A nanobody against ferrous iron transport protein A

An arginine on a helix marked the binding site on ferrous iron transport protein A from Sutterellaceae, offering both a charged tip for hydrogen bonds and a long stem for packing. Nearby lay a lysine, a nonpolar patch running from the helix into a loop, and a second arginine.

Target sequence: MLLKNMHPGEKGQIVSFKRGLPEYRKRLLALGALPGTDFEVTRVAPLGDPVEIKLRGSYISVRKGEIEILDVKPI

Starting nanobody: EVQLVESGGGLVQPGRSLTLSCAASGSTFGTDPMGWYRQAPGKQRELVAAIVGGRPLYADSVKGRFTISRDNAKNSIYLQMNSLRPEDTALYYCARFTTDDTYKEYWGQGTQVTVSS

Here is the predicted structure of the unmutated complex.
Amino acid sequence: MLLKNMHPGEKGQIVSFKRGLPEYRKRLLALGALPGTDFEVTRVAPLGDPVEIKLRGSYISVRKGEIEILDVKPI
Amino acid sequence: EVQLVESGGGLVQPGRSLTLSCAASGSTFGTDPMGWYRQAPGKQRELVAAIVGGRPLYADSVKGRFTISRDNAKNSIYLQMNSLRPEDTALYYCARFTTDDTYKEYWGQGTQVTVSS
């Protein structure tokens, strides 16, 4: 599922990456968003972009292109 | 063609240590994130440790006991496992996540670690 369909306060786990521009995946991986990583949604902007998540103690802003390639599941 | 081969597993007593190795062949892993996952019978595969941009990451259950390292010259990563507990018993997998044009996940076949009296 996509991050924009989650609500603030919900917890999730990174599942995988979908097809898209490599720079989006490179940024997410460099920030530690590996498969199996847990996170918490802290904010979802009105249009679903950006989505702020808390991951390994850091706050990360996930934007349109990254939201579309990042596959997640609720936990 | 990329292959990941794990080794170093075995049967050990609680409190002992093991070092797992993962050798990559076919191409260097460059700056691609690499990590160790484990799966115990009847459980989901879980992330144990990873190296991302030279920075180590650990699951809470192994912090302070396990150390991940990378040797670029040998195209290998390692997992030093100290103070082993029975709950560490699992099949341990090496994984690589590509940062190039097409996303791919490479997984090894796994090496068994059994911690038992």

Nothing here was measured: the structures were computed, and each effect on binding reflects a model's assessment of the interface. Numbering is sequential along each chain and follows no antibody scheme.

At the start, the binder's CDR3 loop met target Arg25 through backbone hydrogen bonds and the ring of Tyr103. Binder Pro33, Tyr37, Val52 and Phe97 covered the target's nonpolar patch of Leu29, Ala30, Leu34 and Pro35.

Trial 1 made the CDR3 mutations T98Q and T99W. Thr98 had formed a backbone hydrogen bond to target Arg25, and Thr99 had rested against target Lys26. For this pair, the model expected binding to rise, and the variant became the current lead. Gln98 only grazed target Arg25, but Trp99 bonded to it through the backbone and lay across target Lys26 and Leu29. Binder Asp100 gained a salt bridge to that lysine, and Asp101 a backbone bond to the arginine. The broad indole probably suited the helix's aliphatic surface, although neither mutation was tested alone.

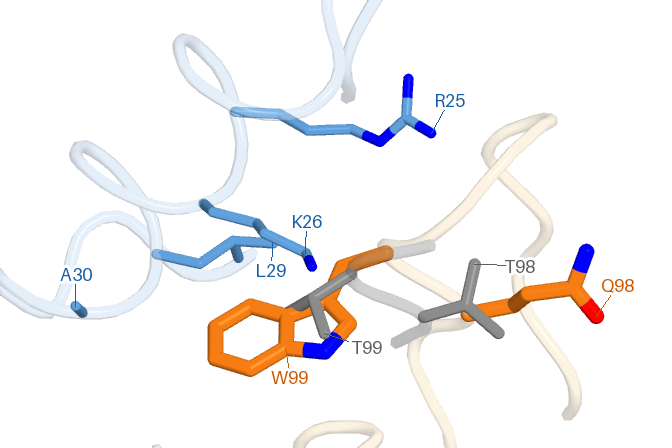
T98Q and T99W, with old side chains in gray, new ones in orange, and target Arg25, Lys26, Leu29 and Ala30 in blue. Here and below, any dashes link polar atoms that lie close in one sampled model; the text goes by what most predictions agree on, which may be fewer bonds.

Trial 2 introduced D100Y and D101P. Both aspartates had made backbone bonds to target Arg25, and Asp100 had paired with target Lys26. The mutations were expected to weaken binding and were dropped. Pro101 kept its backbone bond, while Tyr100 gave up both interactions to lean on target Pro22, apparently a poor exchange beside two basic residues.

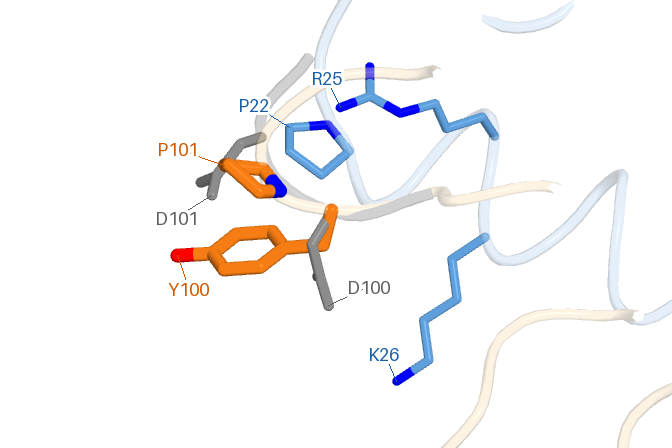
D100Y and D101P beside target Pro22, Arg25 and Lys26.

Trial 3 combined L57D in CDR2 with Q98D. Leu57 had lain against target Arg56, and Gln98 had grazed target Arg25. Relative to the current lead, the variant was predicted to be a much poorer binder and was set aside. Asp57 formed a salt bridge with target Arg56, and Asp98 a backbone bond to target Arg25. However, the pose shifted, and binder Tyr58 and Trp99 lost their backbone bonds and Asp100 its salt bridge. The rearrangement seemingly cost more than the new charge pair supplied.

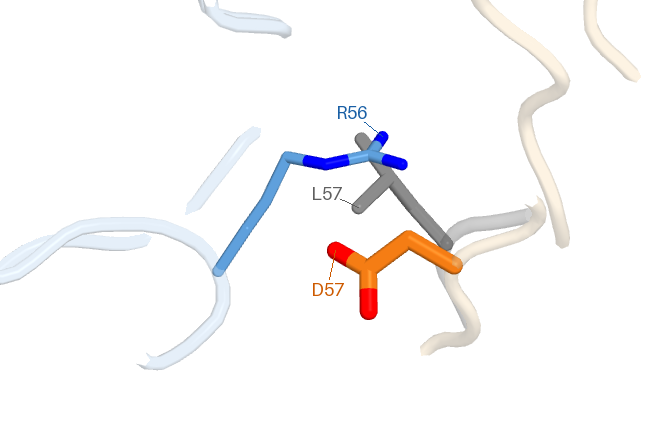
L57D beside target Arg56, with the old binder laid onto the new pose.

Trial 4 made A50F in CDR2 and Y103A in CDR3. Ala50 had touched target Leu34, and Tyr103 had packed against target Phe17 and Arg25. In this binder, the pair sharply reduced predicted binding and was not kept. Phe50 still met the leucine, but Ala103 hardly reached the tyrosine's former partners, and the binder's Asp100 salt bridge and Asp101 backbone bond disappeared. A gap at 103, crowding at 50, or both could have been responsible.

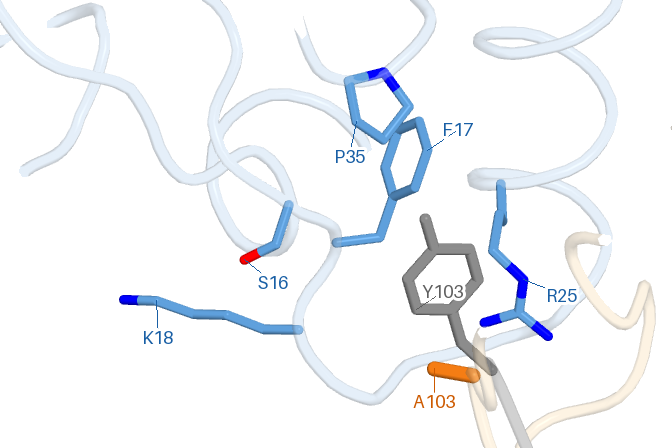
Y103A with target Phe17, Lys18 and Arg25.

Trial 5 paired W99E with T102V. Trp99 had covered target Lys26 and Leu29, whereas Thr102 had only brushed target Arg25. The model expected binding to fall, so the current lead stood. Glu99 retained the backbone bond but lost the packing, Val102 made no lasting contact, and binder Glu105 lost a hydrogen bond to target Ser16. A complementary charge at 99 appeared to be no substitute for covering the helix.

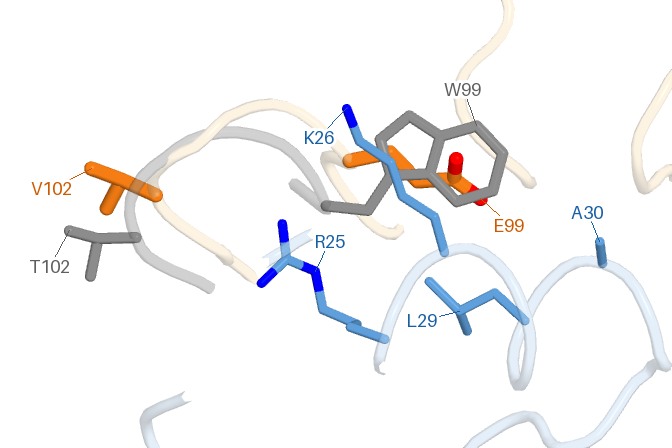
W99E and T102V near target Arg25, Lys26 and Leu29.

Trial 6 joined V52A to D100Y. Val52, in CDR2, had sat on target Ala30 and Leu34, and Asp100 had engaged target Arg25 and Lys26. The mutations were expected to weaken binding greatly and were discarded. Ala52 scarcely reached the nonpolar patch, and Tyr100 again traded its polar contacts for target Pro22. Losses in two loops probably added together.

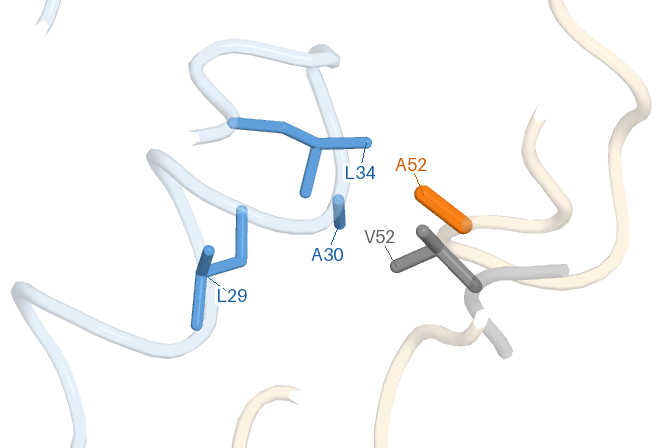
V52A with target Leu29, Ala30 and Leu34.

Trial 7 tested W99I and E105H. Trp99 had bonded to target Arg25 and covered Lys26 and Leu29, while Glu105 had hydrogen-bonded to target Ser16. The result was modelled as a far poorer binder than the current lead, which stayed. Both new residues made only glancing contacts, and the binder's Asp100 salt bridge and Asp101 backbone bond were lost. Nonpolar character alone may have been insufficient at 99, though the change at 105 could also have mattered.

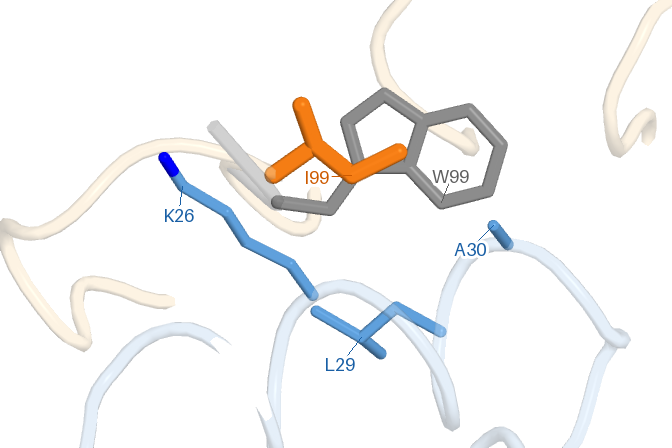
W99I near target Lys26, Leu29 and Ala30, with the old binder laid onto the new pose.

Trial 8 made V52R and F97M. Val52 had contacted target Ala30 and Leu34, and Phe97, in CDR3, target Leu34 and Pro35. Together the mutations greatly reduced predicted binding and were dropped. The model could not place the variant reliably, so no new contacts could be read. A long, charged arginine would plausibly fit this nonpolar patch badly, and methionine lacks a flat ring to lay against it.

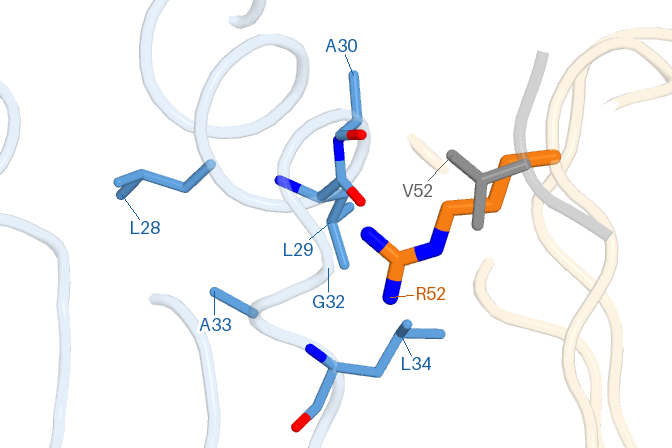
V52R near target Leu29, Ala30 and Leu34, with the variant laid onto the earlier design's pose.

Trial 9 introduced Y103W and E105V. Tyr103 had rested on target Phe17 and Arg25, and Glu105 had bonded to target Ser16. The model expected binding to fall steeply, and neither was kept. No dependable binding geometry emerged. The larger ring may not have fitted, and valine's side chain could not supply the hydrogen bond.

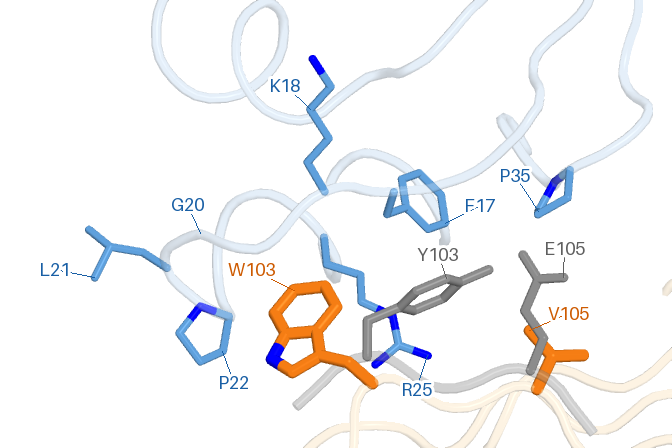
Y103W and E105V with target Phe17, Arg25 and Pro35.

Trial 10 combined W99D with T102N, replacing the indole over target Lys26 and Leu29 and the threonine that skimmed target Arg25. The pair was expected to weaken binding severely and was rejected. Asp99 packed against the helix and formed salt bridges to target Arg25 and Lys26, while Asn102 just reached target Arg19. Yet binder Asp100 lost its own salt bridge, and Tyr58 and Asp101 their backbone bonds. The added carboxylate may have competed with its neighbor.

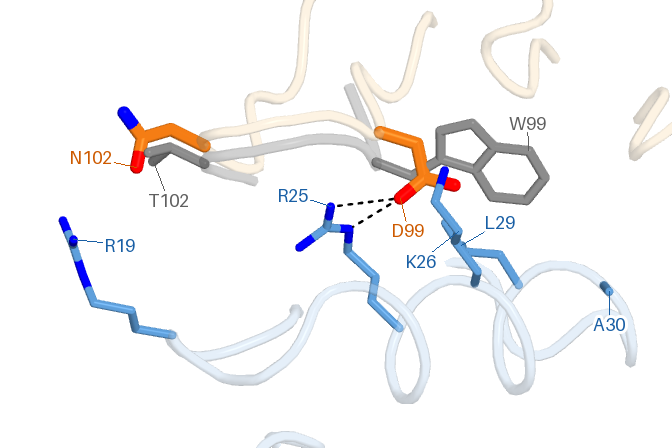
W99D and T102N among target Arg19, Arg25, Lys26 and Leu29.

Trial 11 made L57F and T102S. Leu57 had packed only against target Arg56, and Thr102 had lightly touched target Arg25. The variant was predicted to be a better binder and became the current lead, retaining Gln98 and Trp99. Phe57 kept the contact with target Arg56 and extended to Leu31, Gly32 and Leu34, while binder Pro33 settled against target Leu29. Ser102 remained marginal, so the ring's wider nonpolar reach was the likelier cause, though it was not isolated.

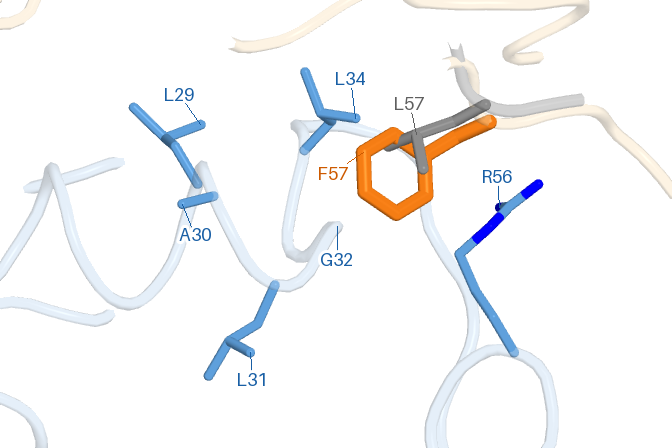
L57F with target Leu31, Gly32, Leu34 and Arg56.

Trial 12 tested F97Y and D100S. Phe97 had lain on target Leu34 and Pro35, and Asp100 had held target Arg25 and Lys26. In this binder, the mutations strongly reduced predicted binding and were dropped. The binder's placement became uncertain. Burying a hydroxyl against nonpolar residues and removing the lysine's charge partner were both possible costs.

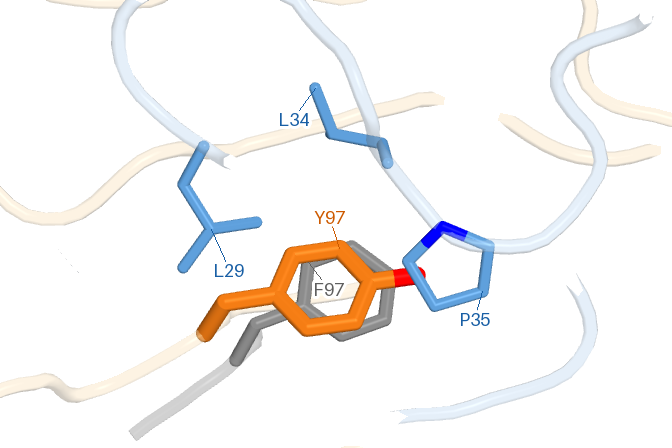
F97Y beside target Leu29, Leu34 and Pro35.

Trial 13 paired A50V with S102I. Ala50 had met target Leu34, and Ser102 had brushed target Arg25. The model expected binding to fall sharply, leaving the current lead in place. Val50 and Ile102 made the same contacts as their predecessors, so the contacts did not explain the result.

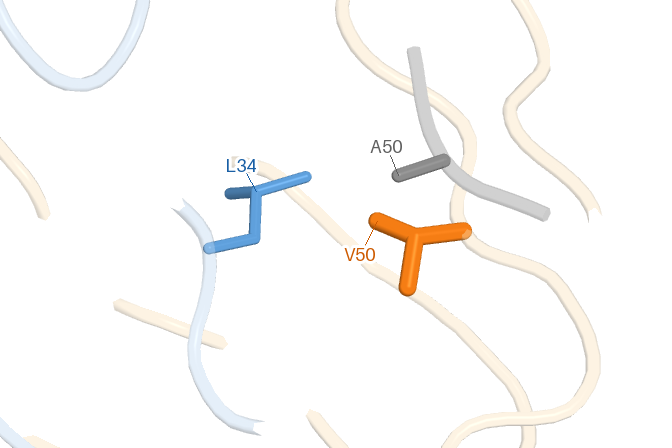
A50V beside target Leu34.

Trial 14 introduced F57D and E105Y. Phe57 had spanned target Leu31, Gly32, Leu34 and Arg56, while Glu105 by now only skirted target Val15, Ser16 and Pro35. The pair was expected to weaken binding greatly and was set aside. The model found no trustworthy pose. Aspartate presumably suited the leucines poorly, despite the arginine nearby.

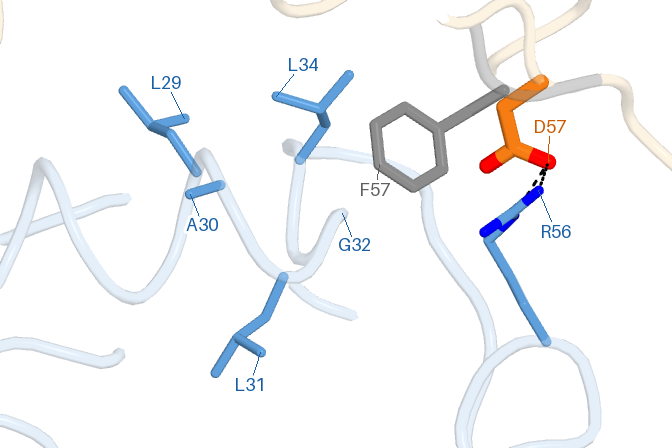
F57D with target Leu31, Gly32, Leu34 and Arg56.

Trial 15 made F97I and W99D. Phe97 had covered target Leu34 and Pro35, and Trp99 target Lys26 and Leu29. Relative to the current lead, this was computed to be a much poorer binder and was discarded. Ile97 exchanged target Leu34 for Leu29. Asp99 again bridged to target Arg25 and Lys26, and again the binder's Asp100 salt bridge and Asp101 backbone bond vanished, consistent with competition for the same partners.

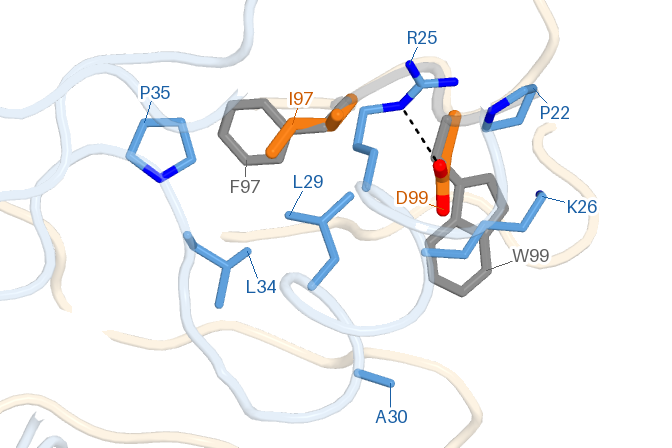
F97I and W99D with target Arg25, Lys26, Leu29, Leu34 and Pro35.

Trial 16 combined F57Y with E105I. Phe57 had reached from target Arg56 to Leu31, Gly32 and Leu34, and Glu105 had sat at the rim near target Ser16. The mutations greatly reduced predicted binding and were not kept. The complex could not be modelled with confidence. There may have been no room for the added hydroxyl, or the glutamate may have mattered more than its light contacts suggested.

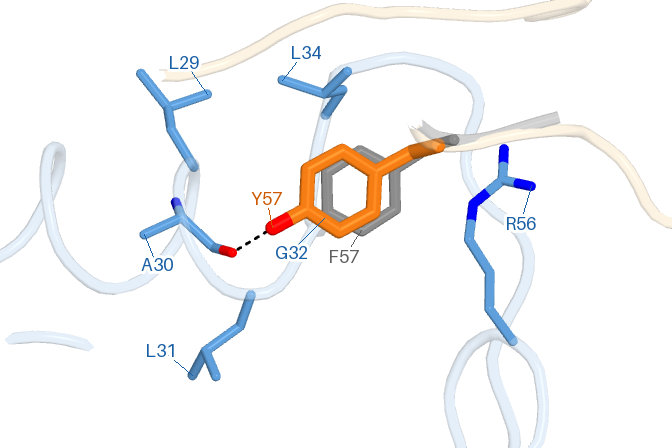
F57Y with target Leu31, Gly32, Leu34 and Arg56.

Trial 17 tested F57L and E105D, replacing the same broadly packed ring and lightly touching glutamate. The model expected binding to fall steeply, and the current lead stood. Leu57 packed only against target Arg56. Asp105 formed a salt bridge to target Arg25, which lost its backbone bonds with binder Trp99 and Asp100. Reduced packing and diversion of the arginine may both have contributed.

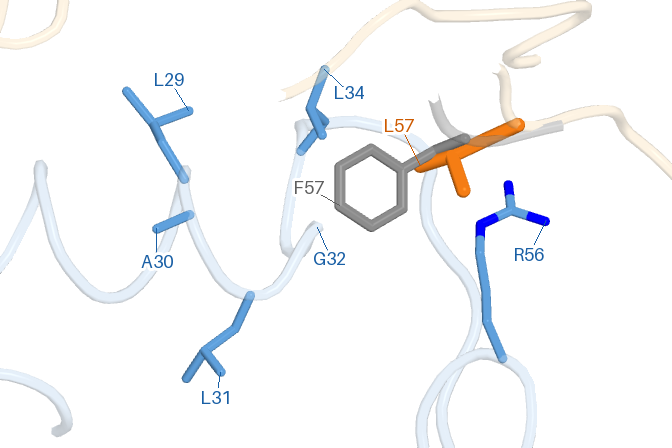
F57L with target Leu31, Gly32, Leu34 and Arg56.

The best design overall came from trial 11 and carried L57F, T98Q, T99W and T102S. It had a confidently modelled interface and was predicted to bind far better than the starting nanobody.

Final sequence: EVQLVESGGGLVQPGRSLTLSCAASGSTFGTDPMGWYRQAPGKQRELVAAIVGGRPFYADSVKGRFTISRDNAKNSIYLQMNSLRPEDTALYYCARFQWDDSYKEYWGQGTQVTVSS

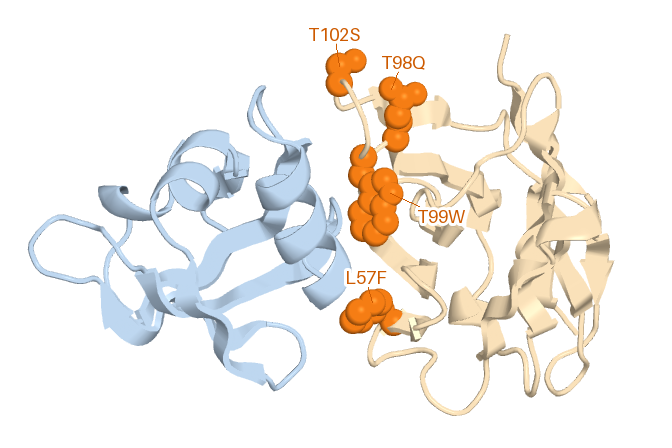
The final complex, with the target in pale blue, the binder in pale orange, and side chains that differ from the start as orange spheres.

Against this target, the predictions favored aromatic packing around a set of backbone hydrogen bonds from binder positions 99 to 101 to target Arg25. They preferred tryptophan at 99 over target Lys26 and Leu29, aspartate at 100 to pair with that lysine, and tyrosine at 103 against target Phe17 and Arg25. Around target Leu34 and Pro35, they favored phenylalanine at 57 and 97, valine at 52 and a small alanine at 50, alongside the binder's unchanged Tyr37. Because mutations always came in pairs, each preference remains an inference.

The predictions disfavored variants with charges or hydroxyls added against the nonpolar patch, more bulk at 50, or any of the tested replacements for binder Glu105. They also argued against pursuing the target's basic residues with new acidic contacts, since every salt bridge gained at 57, 99 or 105 came with lost backbone bonds and weaker predicted binding.